# Designing a minibinder against a Cd(II)/Pb(II)-responsive regulator

A surface that mixes charged and aromatic side chains poses a chemical problem: a binder must cover the rings while compensating any charge it takes out of water. Here that surface belongs to a Cd(II)/Pb(II)-responsive transcriptional regulator from Gammaproteobacteria, and the binder has 71 residues. All structures and binding effects below are computed, and none is measured.

Target sequence: MAYKIGEAARRVGCKVETVRYYEQAGLLPEPARSEGNFRLYSESHLEQLRFIRHCRSLDIPLEDIRNLLRLKEAPSQSCTDIDSVVDDQIQRVEKQLESLKQLRKSLVDLRNRCEGGQAINACDIMRELTDCSCHGHPANNNEC

Starting binder: GGGPMTFEEMVDLLMRALARGDYERAQAILMEYLAPYIDSDELSEEERAFINAMYELIERKIAEQRRRRAQ

Predicted complex (target, then binder):
């Protein structure tokens, strides 16, 4: 089955400009052309788009996605090069999990101060929130 | 300065590249502008329509240039 760009985007759940962007960035093979010179996307293109979108939802950078796709398209059955790229992504995910654990811990600690008694006044709570709850969060400490 | 490229800056750079016939540069300008928005809904319908129309025009021009060079 072949799809024009609008239908391809709808089936994947993304914008038309996103499909064009990924194509121009080299993350999709060049699609076939119809007699009217419209791009025709295959099921293989849609599968690749879904893969890219899934990786993006996990905050994997496009450069790393490109590397994963390059290895996927290689004719070799060796897993050695794939292991290196996958290990890098596992490390990145582990860092994100640790940052989220630290954020969760900070939020629990803040809640416990509010629930723990009347010894903590509203000024102390406001001061913690005004500091943007950035302490104890190693990623994005400057975001506040 | 150091913030993301504005739409007005992108259009100015785009039109200059188009006037020179530098369609590969024009394509790069569109990609640079889109990069921060590719997974978001922050672009207006009008901006998206403009960008998609320009992509299509630029791609046709690049294909024309490649055919001329292959002759």
């Amino acid at each position: 089955m072949a799809y024009k760009i609008g239908e391809a985007a709808r089936r994947v759940g993304c914008k038309v400009e996103t499909v064009r962007y990924y194509e121009q960035a080299g993350l999709l093979p060049e699609p076939a052309r119809s007699e009217g010179n419209f791009r025709l996307y295959s099921e293989s293109h849609l599968e690749q788009l879904r893969f890219i979108r899934h990786c993006r939802s996990l905050d994997i950078p496009l450069e790393d996605i490109r590397n994963l796709l390059r290895l996927k398209e290689a004719p070799s059955q060796s897993c050695t090069d794939i292991d290196s790229v996958v290990d890098d992504q596992i490390q990145r995910v582990e860092k994100q999990l640790e940052s989220l654990k630290q954020l969760r811990k900070s939020l629990v600690d803040l809640r416990n101060r509010c629930e723990g008694g009347q010894a903590i006044n509203a000024c102390d709570i406001m001061r913690e929130l005004t500091d943007c709850s950035c302490h104890g969060h190693p990623a994005n400490n400057n975001e506040c | 300065g150091g913030g993301p490229m504005t739409f007005e800056e992108m259009v100015d750079l785009l039109m200059r590249a188009l006037a020179r016939g530098d369609y590969e540069r024009a394509q790069a300008i569109l990609m640079e502008y889109l990069a921060p928005y590719i997974d978001s809904d922050e672009l207006s319908e009008e901006e998206r329509a403009f960008i998609n129309a320009m992509y299509e025009l630029i791609e046709r021009k690049i294909a024309e240039q490649r055919r001329r060079r292959a002759q």

Each candidate is made from, and compared with, the best design so far, called the parent sequence. Mutations are always in the binder.

## 1. Asp39Glu

Asp39 lies in a loop and has no assignable contacts, because the starting design has no reliable docking position. Predicted affinity after Asp39Glu stands about level with that of the parent sequence. The longer acid leaves the complex just as uncertain and is not kept.

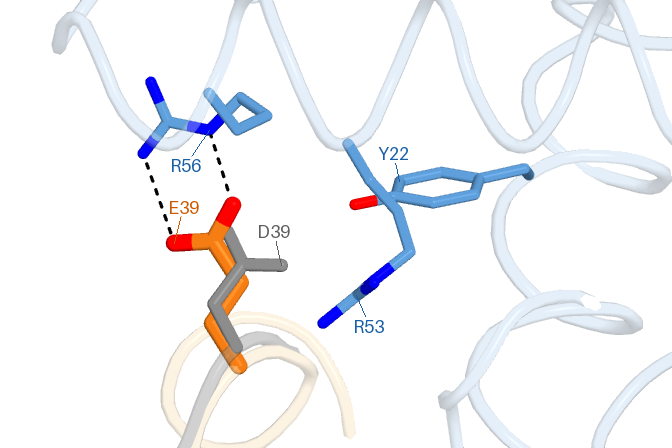
Asp39Glu near target Tyr22, Arg53 and Arg56, with the old side chain gray, the new one orange and target residues blue. Each close-up shows one of several predicted models, with close polar atoms joined by dashes; the text goes by what most predictions agree on, which may be fewer bonds.

## 2. Leu34His

Leu34, in helix 2, likewise has no defined partner. What Leu34His does is boost predicted binding, and it is carried forward. The binder now takes a definite position, with His34 against target Glu17 and Tyr21. A polar ring plausibly suits this acidic and aromatic pair better than leucine does.

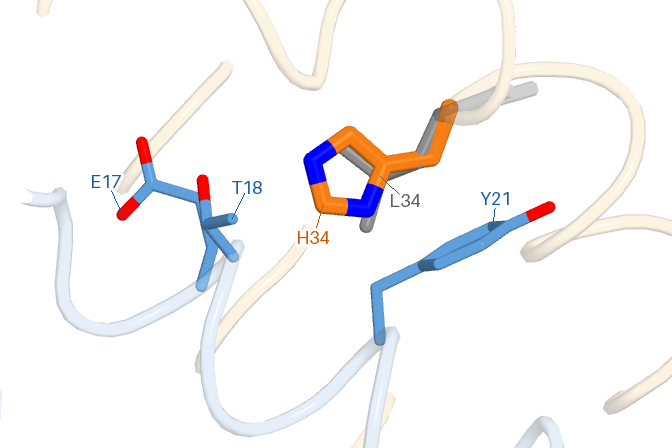
Leu34His with target Glu17, Thr18 and Tyr21.

## 3. Ile38Leu

Loop residue Ile38 rests on target Tyr21 and Leu62 and makes a backbone hydrogen bond to Thr18. With Ile38Leu, modelled target engagement improves, so the mutation stays. Leu38 keeps the hydrogen bond and the Tyr21 contact but leans on Thr18 instead of Leu62. Branching farther from the backbone may fit this spot better.

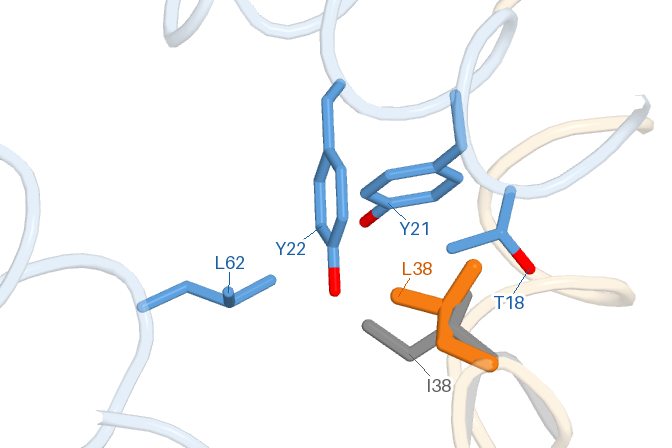
Ile38Leu with target Thr18, Tyr21, Tyr22 and Leu62.

## 4. Asp39Glu

In the current parent sequence, Asp39 forms a salt bridge with target Arg56. The expected effect of Asp39Glu on affinity is strongly detrimental. Glu39 reaches target Tyr22 and Arg53 instead, and binder Asn52 loses its hydrogen bond to the backbone of target Glu17. In this background, the extra length may shift the binder out of register.

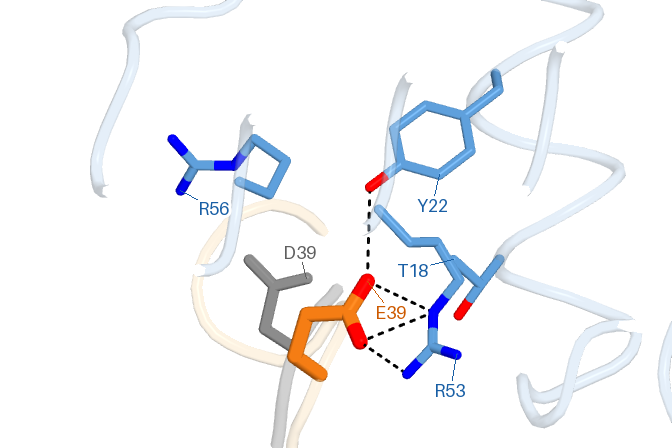
Asp39Glu with target Thr18, Tyr22, Arg53 and Arg56.

## 5. Ile51Met + Tyr55Phe + Glu56Asn + Glu59Asn

All four positions are in helix 3. Ile51 grazes target Glu17, and Tyr55 lies against Arg20, Tyr21 and Gln24. Glu56 pairs with target Arg20 and Arg39, as does Glu59, which also reaches Arg33 and sits near the like-charged Glu23.

As a result of these mutations, much predicted affinity is lost, along with any reliable placement. Removing acids that face arginines is a plausible cause, but the mutations cannot be separated here.

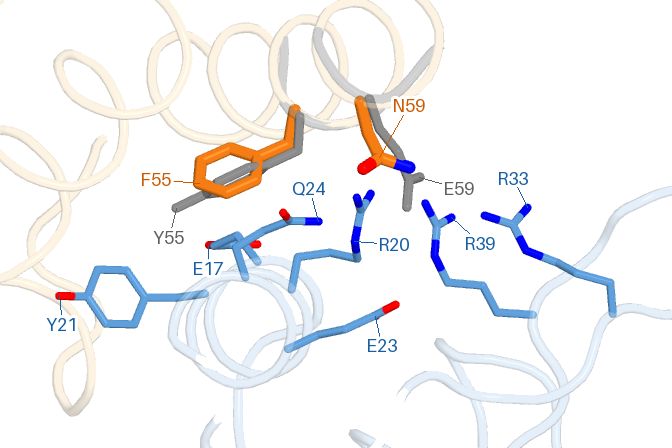
Glu59Asn and Tyr55Phe, laid onto the parent's pose, with target Glu17, Arg20, Tyr21, Glu23, Gln24, Arg33 and Arg39.

## 6. Tyr55Phe

This candidate removes only the hydroxyl of Tyr55, whose ring covers target Arg20, Tyr21 and Gln24. Computed affinity after Tyr55Phe stands far below that of the parent sequence. Phe55 keeps those neighbours and adds a backbone hydrogen bond with Arg20, so the contacts do not explain the drop.

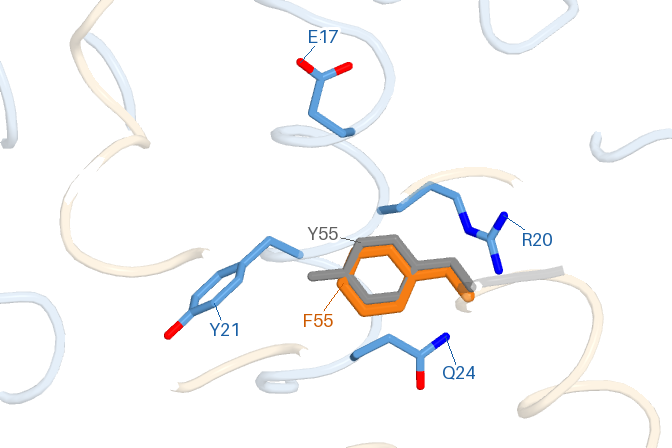
Tyr55Phe with target Glu17, Arg20, Tyr21 and Gln24.

## 7. Ser40Tyr + Arg48Leu + Glu56Asn + Glu59Asn

Loop residue Ser40 has no lasting contact. Arg48, in helix 3, forms a salt bridge with target Glu17 and lies against the like-charged Lys15, while Glu56 and Glu59 face the target's arginines. What this set does is sharply reduce predicted binding. No dependable complex emerges, perhaps because several charge pairs vanish together.

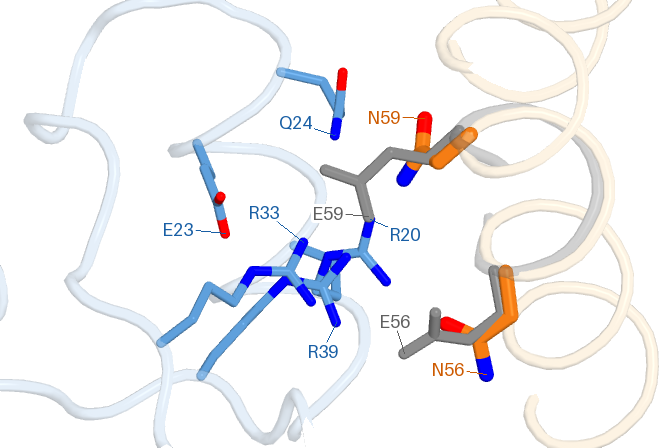
Glu59Asn and Glu56Asn, laid onto the parent's pose, with target Arg20, Glu23, Gln24, Arg33 and Arg39.

## 8. Glu56Leu

Binder Glu56 bridges target Arg20 and Arg39. With Glu56Leu, modelled target engagement is greatly reduced, and the binder has no settled position. Leucine cannot offset the arginines' charge, so this single mutation suggests that position 56 needs an acid.

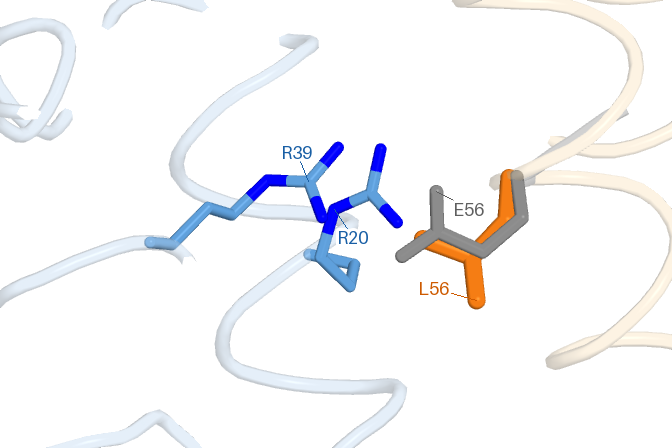
Glu56Leu, laid onto the parent's pose, with target Arg20 and Arg39.

## 9. Ile51Thr

Ile51 makes only glancing contact with target Glu17. The expected effect of Ile51Thr on affinity is severely detrimental, and docking becomes uncertain. So light a contact hardly accounts for this; isoleucine may instead support the binder's own helix packing.

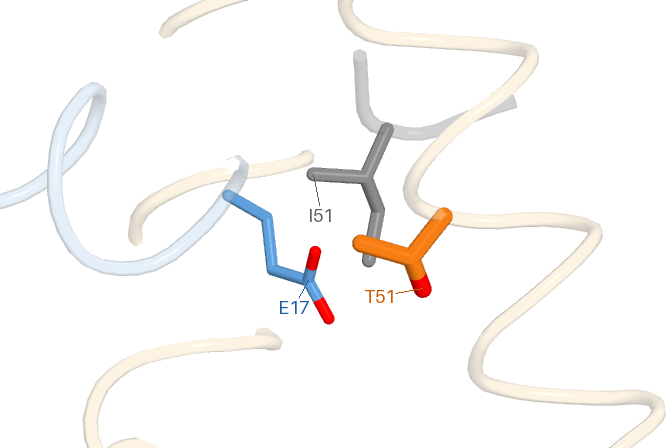
Ile51Thr with target Glu17.

## 10. Leu38Met + Arg48Lys + Glu56Tyr

Leu38 sits on target Thr18 and Tyr21, Arg48 pairs with Glu17, and Glu56 with Arg20 and Arg39. As a result of these mutations, predicted affinity falls steeply, leaving no trustworthy pose. The first two are conservative, while losing the acid at 56 echoes candidate 8, though that does not establish the cause.

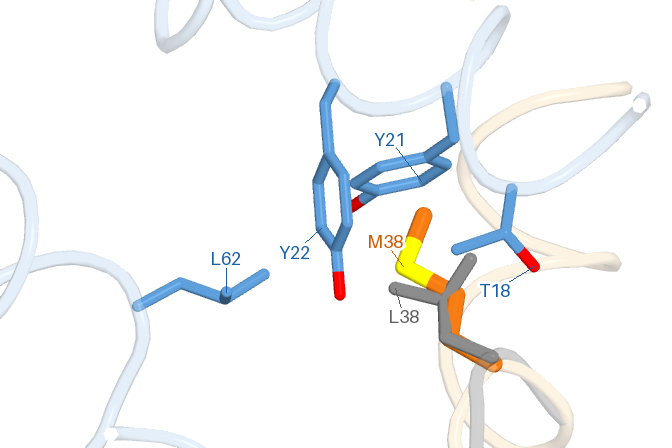
Leu38Met, laid onto the parent's pose, with target Thr18, Tyr21, Tyr22 and Leu62.

## 11. Gln27Glu + Leu38Ser + Asn52Ala

Gln27, in helix 2, hydrogen-bonds to target Gln24, and Leu38 covers Thr18 and Tyr21. Asn52, in helix 3, hydrogen-bonds to both the backbone and side chain of target Glu17. Computed affinity after these mutations stands far below that of the parent sequence, with no clear binding mode. Serine may leave Tyr21 poorly covered, although no mutation is isolated.

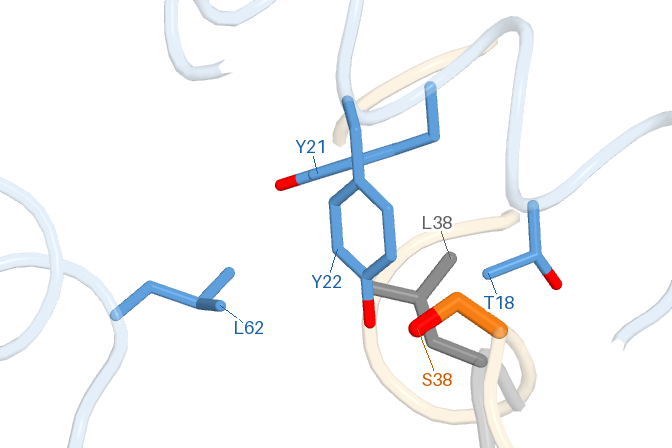
Leu38Ser, laid onto the parent's pose, with target Thr18, Tyr21, Tyr22 and Leu62.

## 12. Leu38Asn + Asp41Arg + Glu59Asp

Leu38 supplies nonpolar contact with target Thr18 and Tyr21, nearby Asp41 pairs with Lys15, and Glu59 with Arg20, Arg33 and Arg39. What this trio does is greatly weaken predicted binding, and placement is again unresolved. Making 38 polar or setting an arginine against Lys15 could each be costly; Glu59Asp at least preserves its charge.

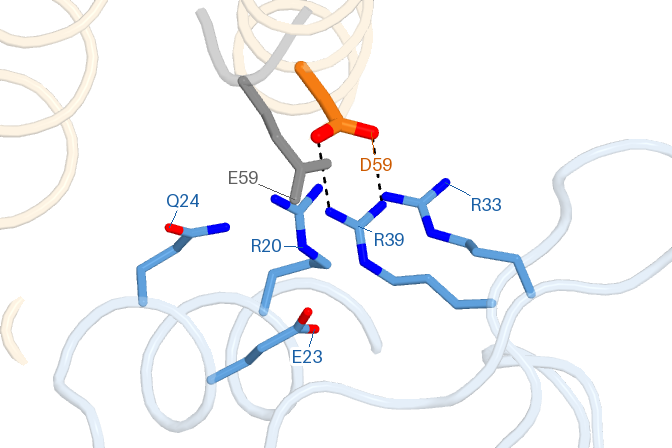
Glu59Asp with target Arg20, Glu23, Gln24, Arg33 and Arg39.

## 13. Gln27Leu + Leu57Glu + Arg60Asp

Gln27 hydrogen-bonds to target Gln24, whereas Leu57 and Arg60, in helix 3, have no persistent partners. With these mutations, modelled target engagement improves, and all three enter the parent sequence.

Leu27 rests against target Gln24, which gains a hydrogen bond from binder Glu59. Glu56 loses its salt bridge to target Arg39, and Glu59 its bridge to Arg33. Glu57 and Asp60 make no steady contact, but their negative charge may suit the arginine-rich surface. The credit belongs to the set.

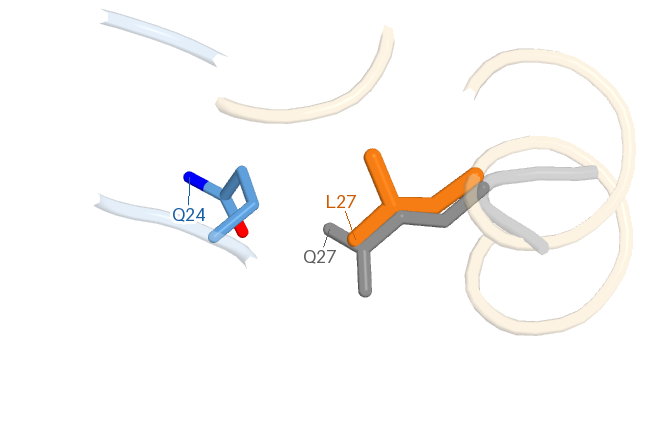
Gln27Leu with target Gln24.

## 14. Asp39Glu + Phe50Tyr + Glu56Asp + Glu59Asp

Asp39 pairs with target Arg56, and Phe50, in helix 3, has no regular contact. Glu56 now only brushes target Arg20, while Glu59 engages Arg20, Arg39 and Gln24. The expected effect of these mutations on affinity is beneficial, and all are kept.

Asp56 bridges target Arg20 and Arg39, and Asp59 bridges those and Arg33, suggesting that shorter acids fit this cluster well. Tyr50 remains unengaged. Glu39 keeps the target Arg56 salt bridge and lies along that side chain. Its contrast with candidate 4 suggests a dependence on background, though its own contribution is unknown.

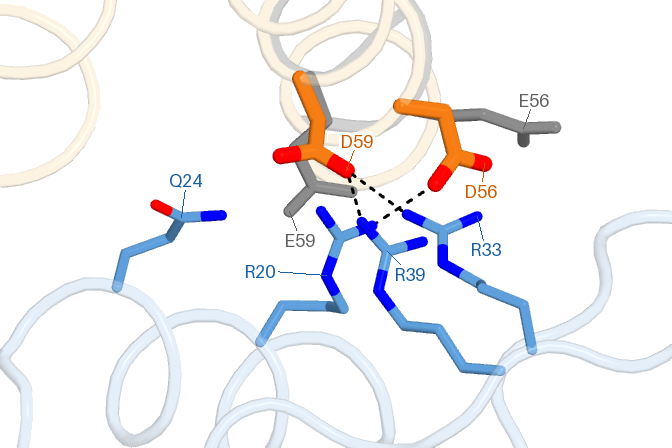
Glu59Asp and Glu56Asp with target Arg20, Gln24, Arg33 and Arg39.

## 15. His34Tyr

His34 lies against target Glu17 and Tyr21. As a result of His34Tyr, predicted affinity is lost, so histidine stays. Tyr34 adds a hydrogen bond to target Thr18, and binder Leu38, Asn52 and Tyr55 gain contacts with Tyr22, Arg20 and Gln24, respectively. However, binder Met31 leaves target Ala25, Asn52 releases the Glu17 backbone, and Asp56 loses Arg39. The larger ring seems to displace the interface.

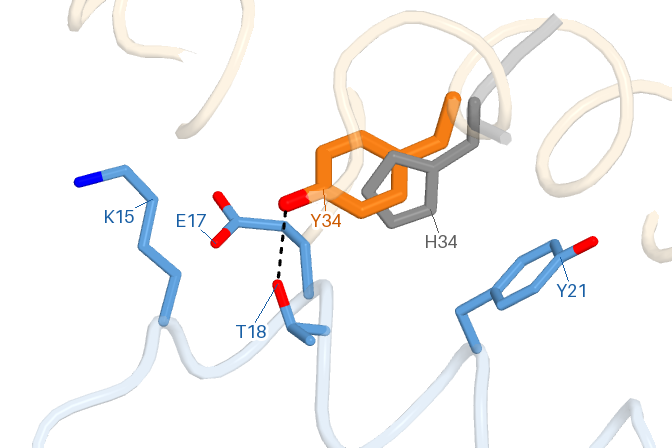
His34Tyr with target Lys15, Glu17, Thr18 and Tyr21.

## 16. Asn52Ala

Asn52 hydrogen-bonds to the backbone and side chain of target Glu17. Computed affinity after Asn52Ala stands roughly level with that of the parent sequence, which is retained. Ala52 only skims target Val16 and Glu17. The lost hydrogen bonds may do little more than repay the cost of removing water.

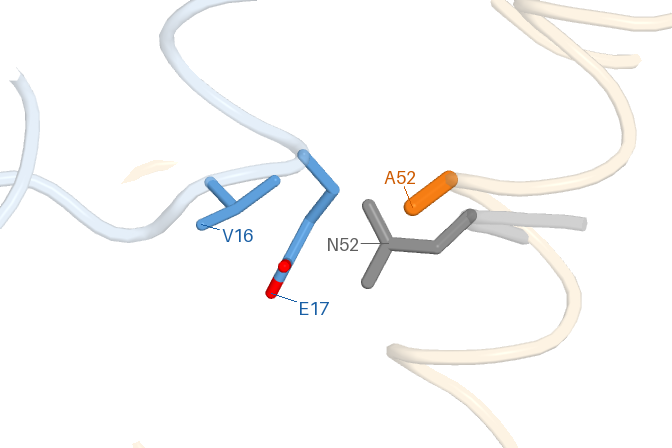
Asn52Ala with target Val16 and Glu17.

## 17. Arg20Ala

The binder's own Arg20, in helix 1, has no sustained contact with the target. What Arg20Ala does is leave predicted binding about as it was, and it is not adopted. Ala20 is equally uninvolved, as expected away from the interface.

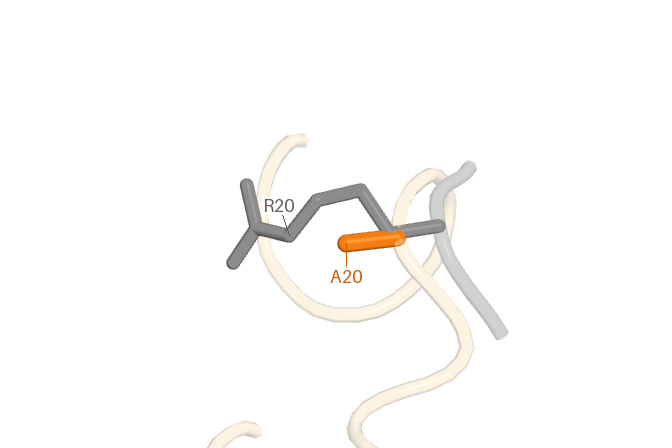
Arg20Ala, with no target residue close enough to draw.

## What the target wants from a binder

The best design is candidate 14, with a confidently modelled interface and far stronger predicted binding than the start. It carries Gln27Leu + Leu34His + Ile38Leu + Asp39Glu + Phe50Tyr + Glu56Asp + Leu57Glu + Glu59Asp + Arg60Asp.

Final binder: GGGPMTFEEMVDLLMRALARGDYERALAILMEYHAPYLESDELSEEERAYINAMYDEIDDKIAEQRRRRAQ

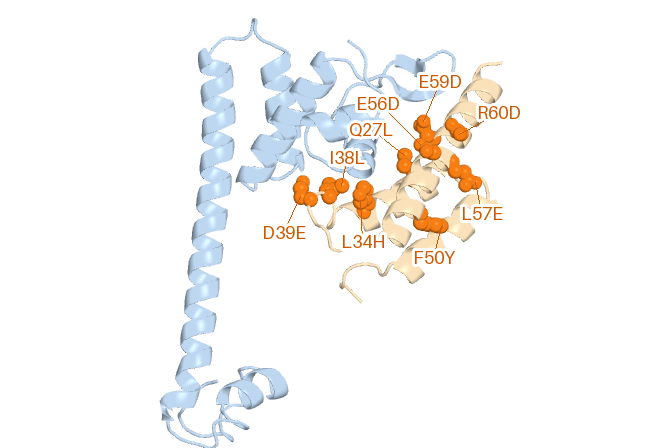
The final complex, with the target pale blue, the binder pale orange and side chains that differ from the start as orange spheres.

The predictions favor close cover of target Tyr21 by binder Met31, His34, Ala35, Leu38 and Tyr55, with Leu27 against target Gln24. Histidine is preferred to leucine or tyrosine at 34, leucine to isoleucine at 38, and tyrosine to phenylalanine at 55.

Around this patch they favor complementary charges: acids at 56 and 59 for target Arg20, Arg33 and Arg39, an acid at 39 for Arg56, Asp41 for Lys15, and Arg48 for Glu17. The best length for an acid appears to depend on its surroundings.

The predictions argue against uncharged residues at 56 and threonine at 51. Polar residues at 38 and charge removal or reversal at 41, 48 and 59 also fare badly, though only in combinations. Positions 20 and 52 tolerate alanine.